# Changes to a minibinder against an HTH araC/xylS-type domain-containing protein

A phenylalanine on one of the target's helices sits in the middle of this site, with leucines, arginines and an aspartate around it. The target is an HTH araC/xylS-type domain-containing protein, and the binder is a 64-residue minibinder that meets it with three strands and a helix.

Target sequence: MAQDLPRFTITRKGQRFVCPDGQDLLELAEAEGFSVSGVAEHLKLTNRQLEYAVERASGLRPKELFRRHRMLLARRLVAEGFSLQVIAQRLNFKHYTHFASEVKSYFDLPPRQFQKSVRALCPET

Starting binder sequence: QRWEEIKRFMEEVEREFQEKGYSVFFLFEEKSKGGREYIRLIMFLENPSGIFMRFRFLIKLADQ

In silico complex, binder last:
Amino acid sequence: MAQDLPRFTITRKGQRFVCPDGQDLLELAEAEGFSVSGVAEHLKLTNRQLEYAVERASGLRPKELFRRHRMLLARRLVAEGFSLQVIAQRLNFKHYTHFASEVKSYFDLPPRQFQKSVRALCPET
Amino acid sequence: QRWEEIKRFMEEVEREFQEKGYSVFFLFEEKSKGGREYIRLIMFLENPSGIFMRFRFLIKLADQ
């Protein structure tokens, strides 16, 4: 019931998603290690409440939105000169092989080719 | 040269889509087959609604 559960509205502002208290959702996701449950707990929401709010604002479930941000951040960190091992750690991947699998799945390239391609195409460091 | 043409194409596409609120970037992989050189170009495009799309191009380099 709407009166039993306060509405939690996330506002999309370009590439940012702003929570009612002004927090940036994607920055919060980074701080929570890209954990959907961790973000939901921080915002004092159930996972289902977060799913609804995020899908309304972004068209994606939180897990997919956070994965997108995580992988785009991986690309940016490669462009900034960080090693693949350091990036995996900073993005809270427990094992490098999990990061490598995500790179291959998301970018359709093995990690070394992904790194080479990013460095060749994003020289704005 | 051929690579410079591909780079200009990528830059123009990125600019045009970004101006319309899309998120777009490219990645590539060099490939050799039968003594010929190719670029497998992968375009990642996300529209303002968050729908994510991937497009692949196979571009022949050695033609001279």
């Amino acid at each position: 019931m709407a009166q039993d559960l306060p509405r939690f509205t996330i506002t999309r502002k370009g590439q940012r998603f702003v929570c009612p208290d002004g927090q940036d959702l994607l920055e919060l996701a980074e701080a929570e290690g890209f954990s959907v449950s961790g973000v939901a707990e921080h915002l004092k929401l159930t996972n289902r409440q977060l799913e609804y709010a995020v899908e309304r604002a972004s068209g994606l479930r939180p897990k997919e939105l956070f994965r997108r941000h995580r992988m785009l951040l991986a690309r940016r960190l490669v462009a900034e000169g960080f090693s693949l091992q350091v990036i995996a750690q900073r993005l809270n991947f427990k094992h490098y092989t999990h990061f490598a699998s995500e790179v291959k799945s998301y970018f359709d390239l093995p990690p070394r080719q992904f790194q080479k391609s990013v460095r060749a195409l994003c020289p704005e460091t | 040269q051929r690579w410079e043409e591909i780079k200009r194409f990528m830059e123009e596409v990125e600019r045009e889509f970004q101006e319309k609120g899309y998120s777009v970037f490219f990645l590539f992989e060099e490939k050799s087959k039968g003594g010929r050189e190719y670029i497998r170009l992968i375009m990642f495009l996300e529209n303002p609604s968050g729908i994510f799309m991937r497009f692949r191009f196979l571009i022949k380099l050695a033609d001279q």

All structures and binding effects here are computed, not measured. Each candidate makes one change to the template, the best design so far, and replaces it only if predicted to bind better.

## E29T

Binder E29, on the first strand, lies against target L109 and Q113. According to the structural model, changing it to threonine decreases binding. Threonine keeps L109 but loses Q113, so its shorter reach may be part of the cost.

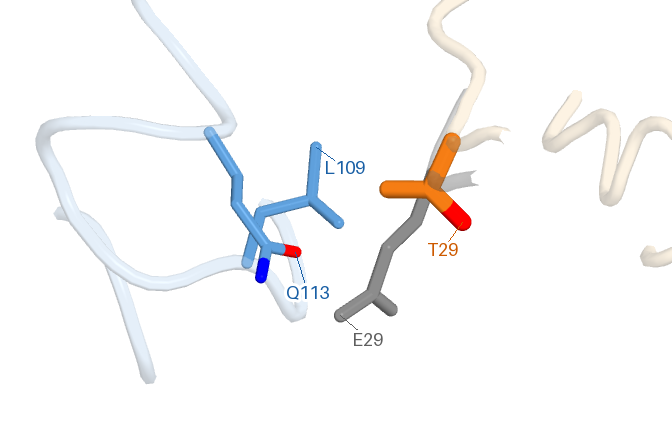
E29T beside target L109 and Q113, with the old side chain gray, the new one orange and the target's residues blue. Here and below, any dashes link polar atoms that lie close in one sampled model; the text goes by what most predictions agree on, which may be fewer bonds.

## E46P

Binder E46, on the second strand, forms a salt bridge with target R68. The thing to know about proline here is that it is predicted to weaken the interaction greatly. The candidate has no reliable bound arrangement. Proline lacks an amide hydrogen and restricts the backbone, which probably disrupts this strand.

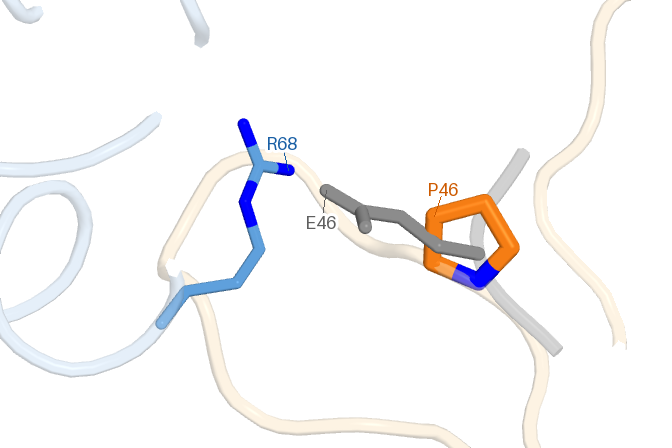
E46P laid onto the template's pose, with target R68.

## E29K

Lysine reverses the charge of binder E29, which rests against target L109 and Q113. On the predictions, E29K is a loss for binding. Both contacts persist, but binder R40 loses its hydrogen bond to the backbone of target D108. The added positive charge may displace that arginine.

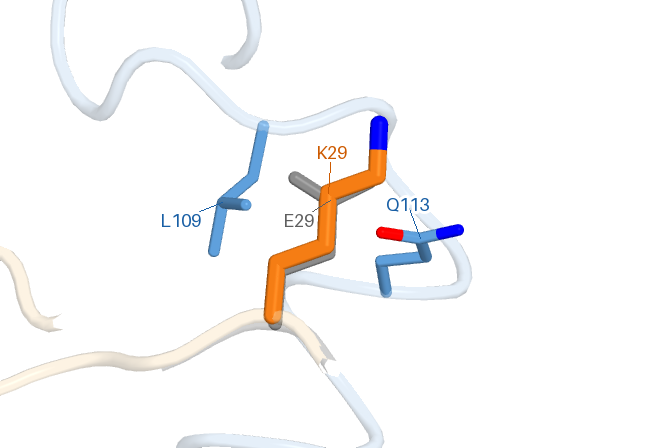
E29K with target L109 and Q113.

## M10I

Binder M10 reaches from the helix to target L121. In the structural model, changing it to isoleucine leaves binding about the same. Isoleucine also meets L121, suggesting that either hydrophobic shape serves. The template keeps methionine.

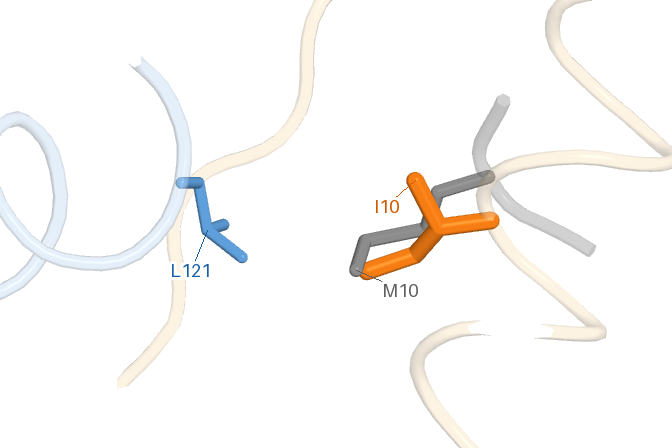
M10I beside target L121.

## L27W

Binder L27, on the first strand, nestles among target F107, L109, F114, S117 and V118. The main point about tryptophan here is that it sharply weakens the predicted interaction. The binder can no longer be placed with confidence. The likely reason is size: the indole is hydrophobic but too bulky for a pocket that fits leucine.

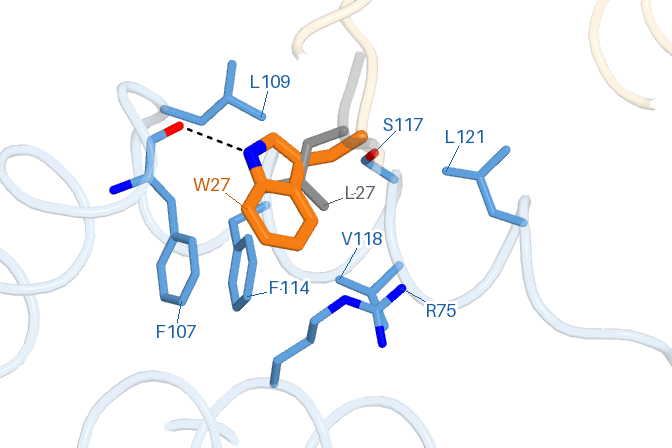
L27W among target R75, F107, L109, F114, S117, V118 and L121.

## E30P

Binder E30, on the first strand, makes a salt bridge with target K116. According to the model, changing it to proline increases binding, and E30P joins the template. The salt bridge disappears and proline only grazes target Q113, so its contacts do not explain the gain. It may hold this part of the backbone in a shape suited to binding.

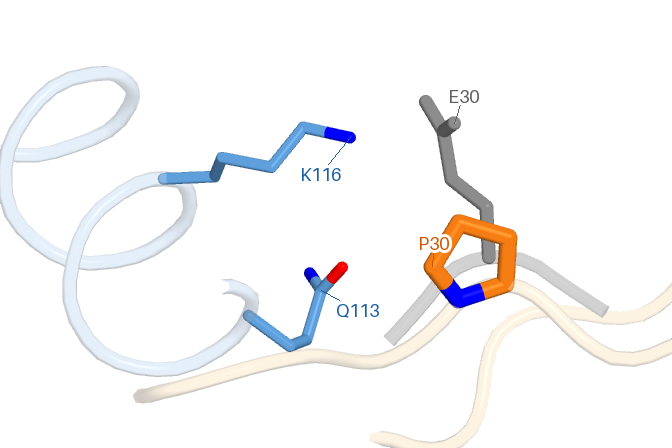
E30P with target Q113 and K116.

## F28Y

Tyrosine adds a hydroxyl to binder F28 on the first strand. In the template, F28 lies against target S117, A120 and L121 and makes backbone hydrogen bonds to Q113 and S117. As computed, F28Y is a non-event for binding. All these contacts remain, and the hydroxyl apparently adds little. The template keeps phenylalanine.

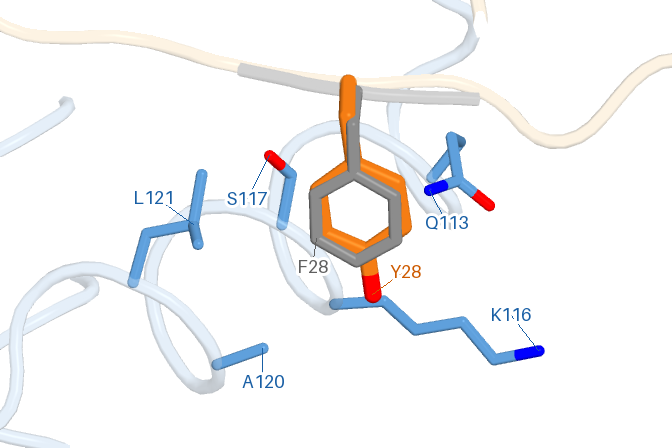
F28Y with target Q113, K116, S117, A120 and L121.

## R56M

Binder R56, on the third strand, pairs with the charge of target D108. The thing to know about methionine here is that it leaves the modelled interaction essentially alone. Methionine finds no lasting target contact. The salt bridge seems dispensable, perhaps because binder R40 also engages D108. The template keeps R56.

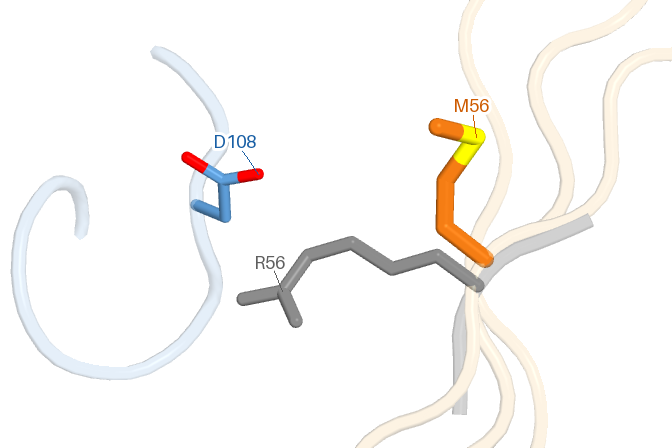
R56M beside target D108.

## F25A

Alanine removes the ring of binder F25, a first-strand residue touching target L72, R75 and F107. The predictions make F25A a large loss for binding. Only the R75 contact survives, and binder I42 also loses touch with target D108. A methyl group probably leaves much of this hydrophobic patch uncovered.

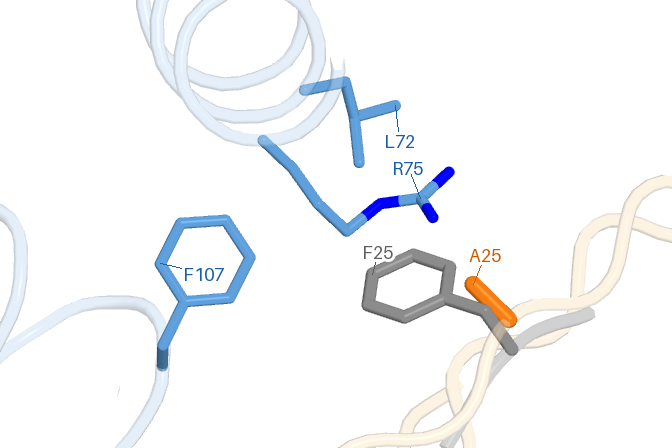
F25A with target L72, R75 and F107.

## I42N

Binder I42, on the second strand, sits against target D108 and L109. According to the structural model, changing it to asparagine decreases binding. Asparagine trades those contacts for a hydrogen bond to the backbone of target F107. That bond probably cannot repay the lost nonpolar contact and the cost of stripping water from an amide.

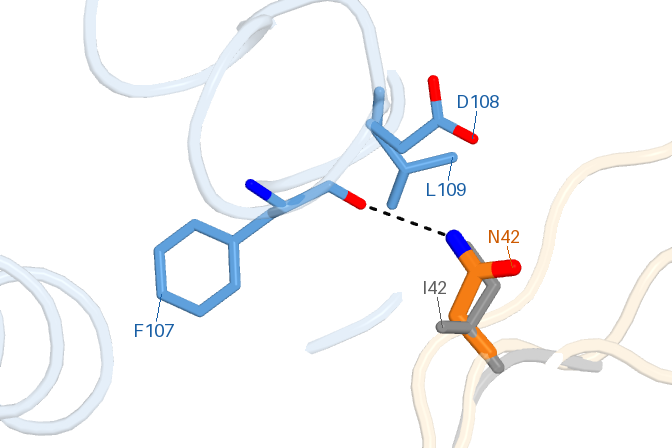
I42N with target F107, D108 and L109.

## R40H

Binder R40, on the second strand, holds target D108 through a salt bridge and a hydrogen bond to its backbone. What matters about histidine here is that it is expected to weaken the interaction. It only brushes D108, and binder I42 loses its D108 contact too. Shorter and mostly uncharged, histidine seems unable to stand in for arginine.

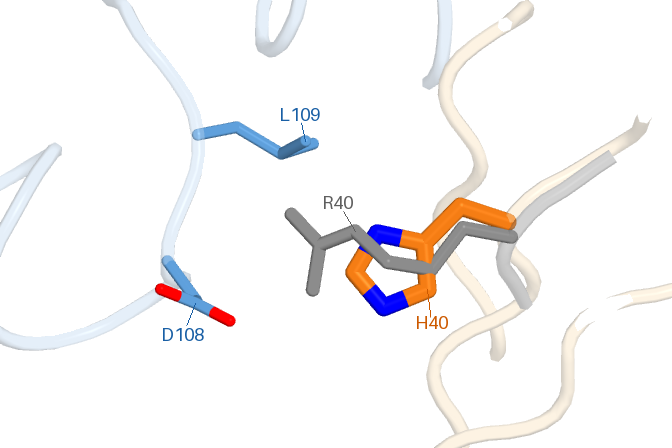
R40H with target D108 and L109.

## F26V

Valine replaces binder F26, a first-strand residue with only glancing contact to target S117 and L121. In the predictions, F26V is a major loss for binding. Those faint contacts persist and binder F52 gains one with target L72, so the interface offers no clear explanation. The ring may support the binder's own fold, positioning its neighbours F25 and L27.

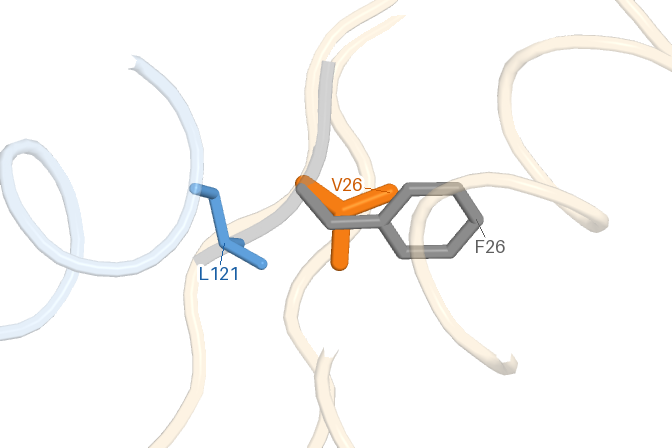
F26V near target L121.

## E46G

In the current template, binder E46 forms salt bridges with target R12 and R68. The model indicates that changing it to glycine leaves binding largely unaffected. Glycine has no stable target contact. Binder I51 now meets target L60, while binder F52 shifts from target Y106 to L72. Either these contacts compensate or the salt bridges contribute little. The template keeps E46.

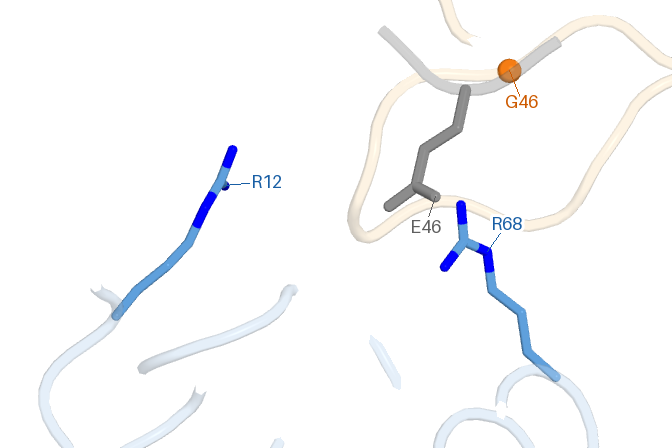
E46G with target R12 and R68.

## E46R

Arginine replaces the same binder glutamate, the partner of target R12 and R68. The thing to know about E46R is that it greatly weakens the computed interaction. Arginine hydrogen-bonds to target Q15 but brings positive charge close to R68, and binder M10 loses target L121. Since glycine is tolerated, repulsion is a likelier cause than the missing salt bridges.

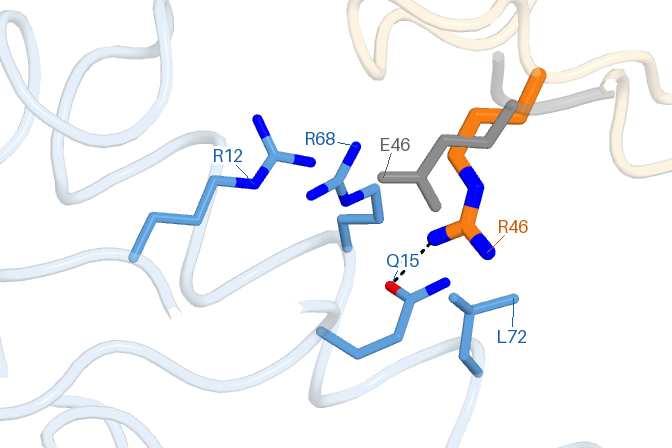
E46R with target R12, Q15, R68 and L72.

## F52E

Glutamate replaces binder F52, whose ring extends from the third strand to target R68 and Y106. As modelled, F52E is a gain for binding, and it joins E30P in the template. Glutamate still lies along R68, now with a salt bridge, and hydrogen-bonds to Y106. A carboxylate probably suits the polar ends of these side chains better than a ring does.

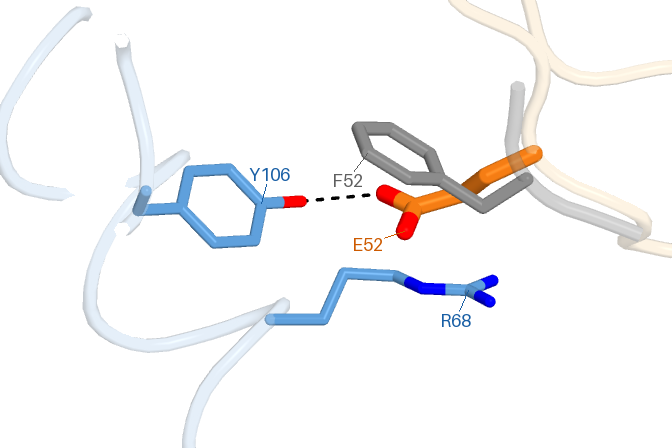
F52E with target R68 and Y106.

## F25L

Leucine puts a smaller hydrophobic group in place of binder F25, which covers target L72, R75 and F107. According to the structural model, F25L decreases binding sharply. Leucine keeps R75 and F107 but misses L72, and binder E52 no longer lies closely along target R68. Alanine also misses L72, suggesting that this position needs the ring's reach and flat shape.

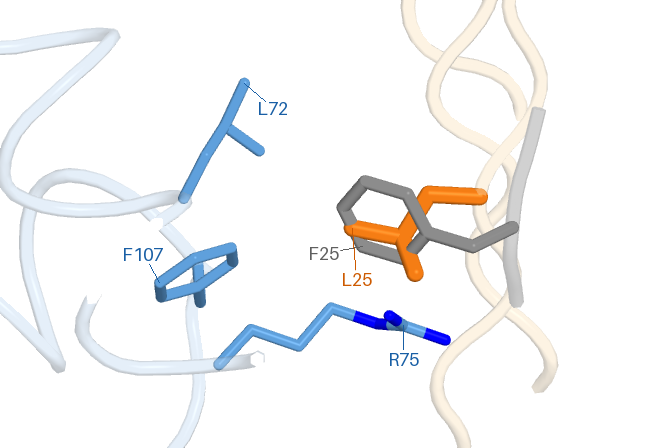
F25L with target L72, R75 and F107.

## E29R

Arginine replaces binder E29, still beside target L109 and Q113. The key point about E29R is that it is predicted to weaken the interaction. Arginine keeps both contacts and adds target P110, while binder P30 settles against Q113. As with lysine, however, binder R40 loses its hydrogen bond to the target D108 backbone. Disturbing R40 plausibly outweighs the added contact.

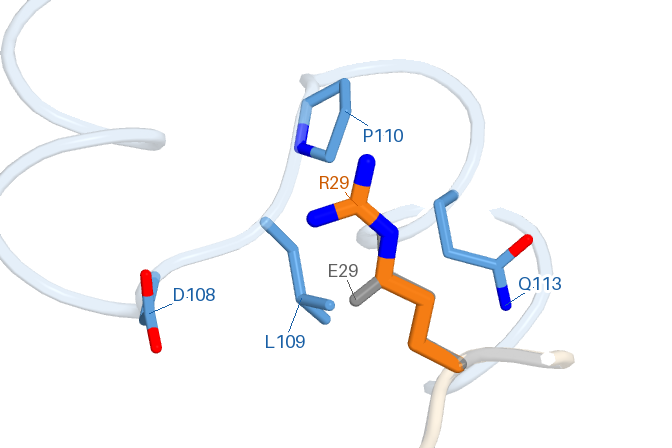
E29R with target D108, L109, P110 and Q113.

## E29I

Isoleucine puts a branched hydrophobic side chain where binder E29 meets target L109 and Q113. On the predictions, E29I is a large loss for binding. Both contacts remain and binder E46 gains close contact with target R68, which leaves the loss unexplained. Glutamate may help orient binder R40, or branching near the backbone, shared with threonine, may fit poorly here.

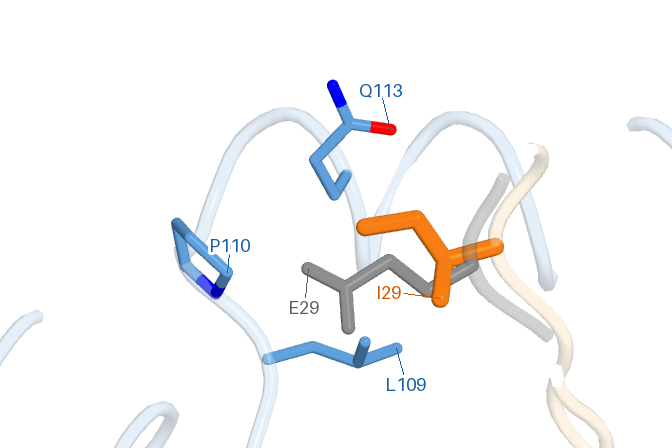
E29I with target L109, P110 and Q113.

## The design with E30P and F52E

The best design overall carries E30P and F52E. It is predicted to bind better than the starting design, and its interface is modelled with confidence.

Final binder sequence: QRWEEIKRFMEEVEREFQEKGYSVFFLFEPKSKGGREYIRLIMFLENPSGIEMRFRFLIKLADQ

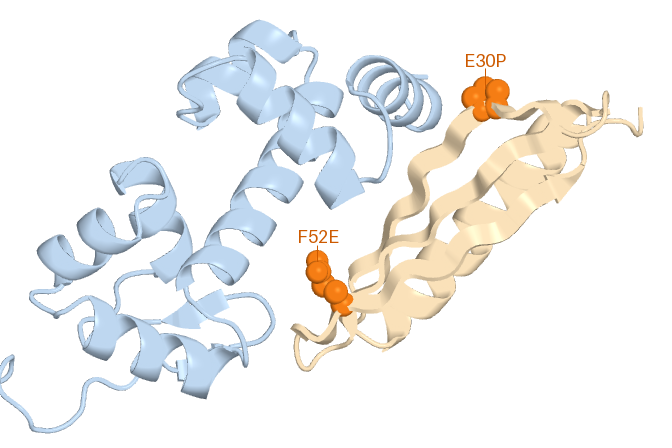
The whole final complex, with the target pale blue, the binder pale orange and the side chains changed by E30P and F52E as orange spheres.

## What this target wants from a binder

The predictions favor a closely fitted hydrophobic centre around target F107. On the binder, that means phenylalanine at 25 to reach target L72, leucine at 27 for the pocket, and a nonpolar side chain such as isoleucine at 42. Binder F26 is also favored, possibly for the fold, although it hardly meets the target.

Around this centre, the predictions favor complementary charges: binder R40 for target D108, and binder E52 for target R68 and Y106. Glutamate at binder position 29 outperforms every replacement tried, and proline is preferred to glutamate at 30. There is more freedom at positions 10, 28, 46 and 56, which tolerate isoleucine, tyrosine, glycine and methionine respectively, so not every salt bridge appears necessary.

The binder changes to avoid, on these predictions, are smaller side chains at 25 or 26, a bulky ring at 27, histidine at 40, a polar amide at 42, positive charge at 29 or 46, threonine or isoleucine at 29, and proline at 46.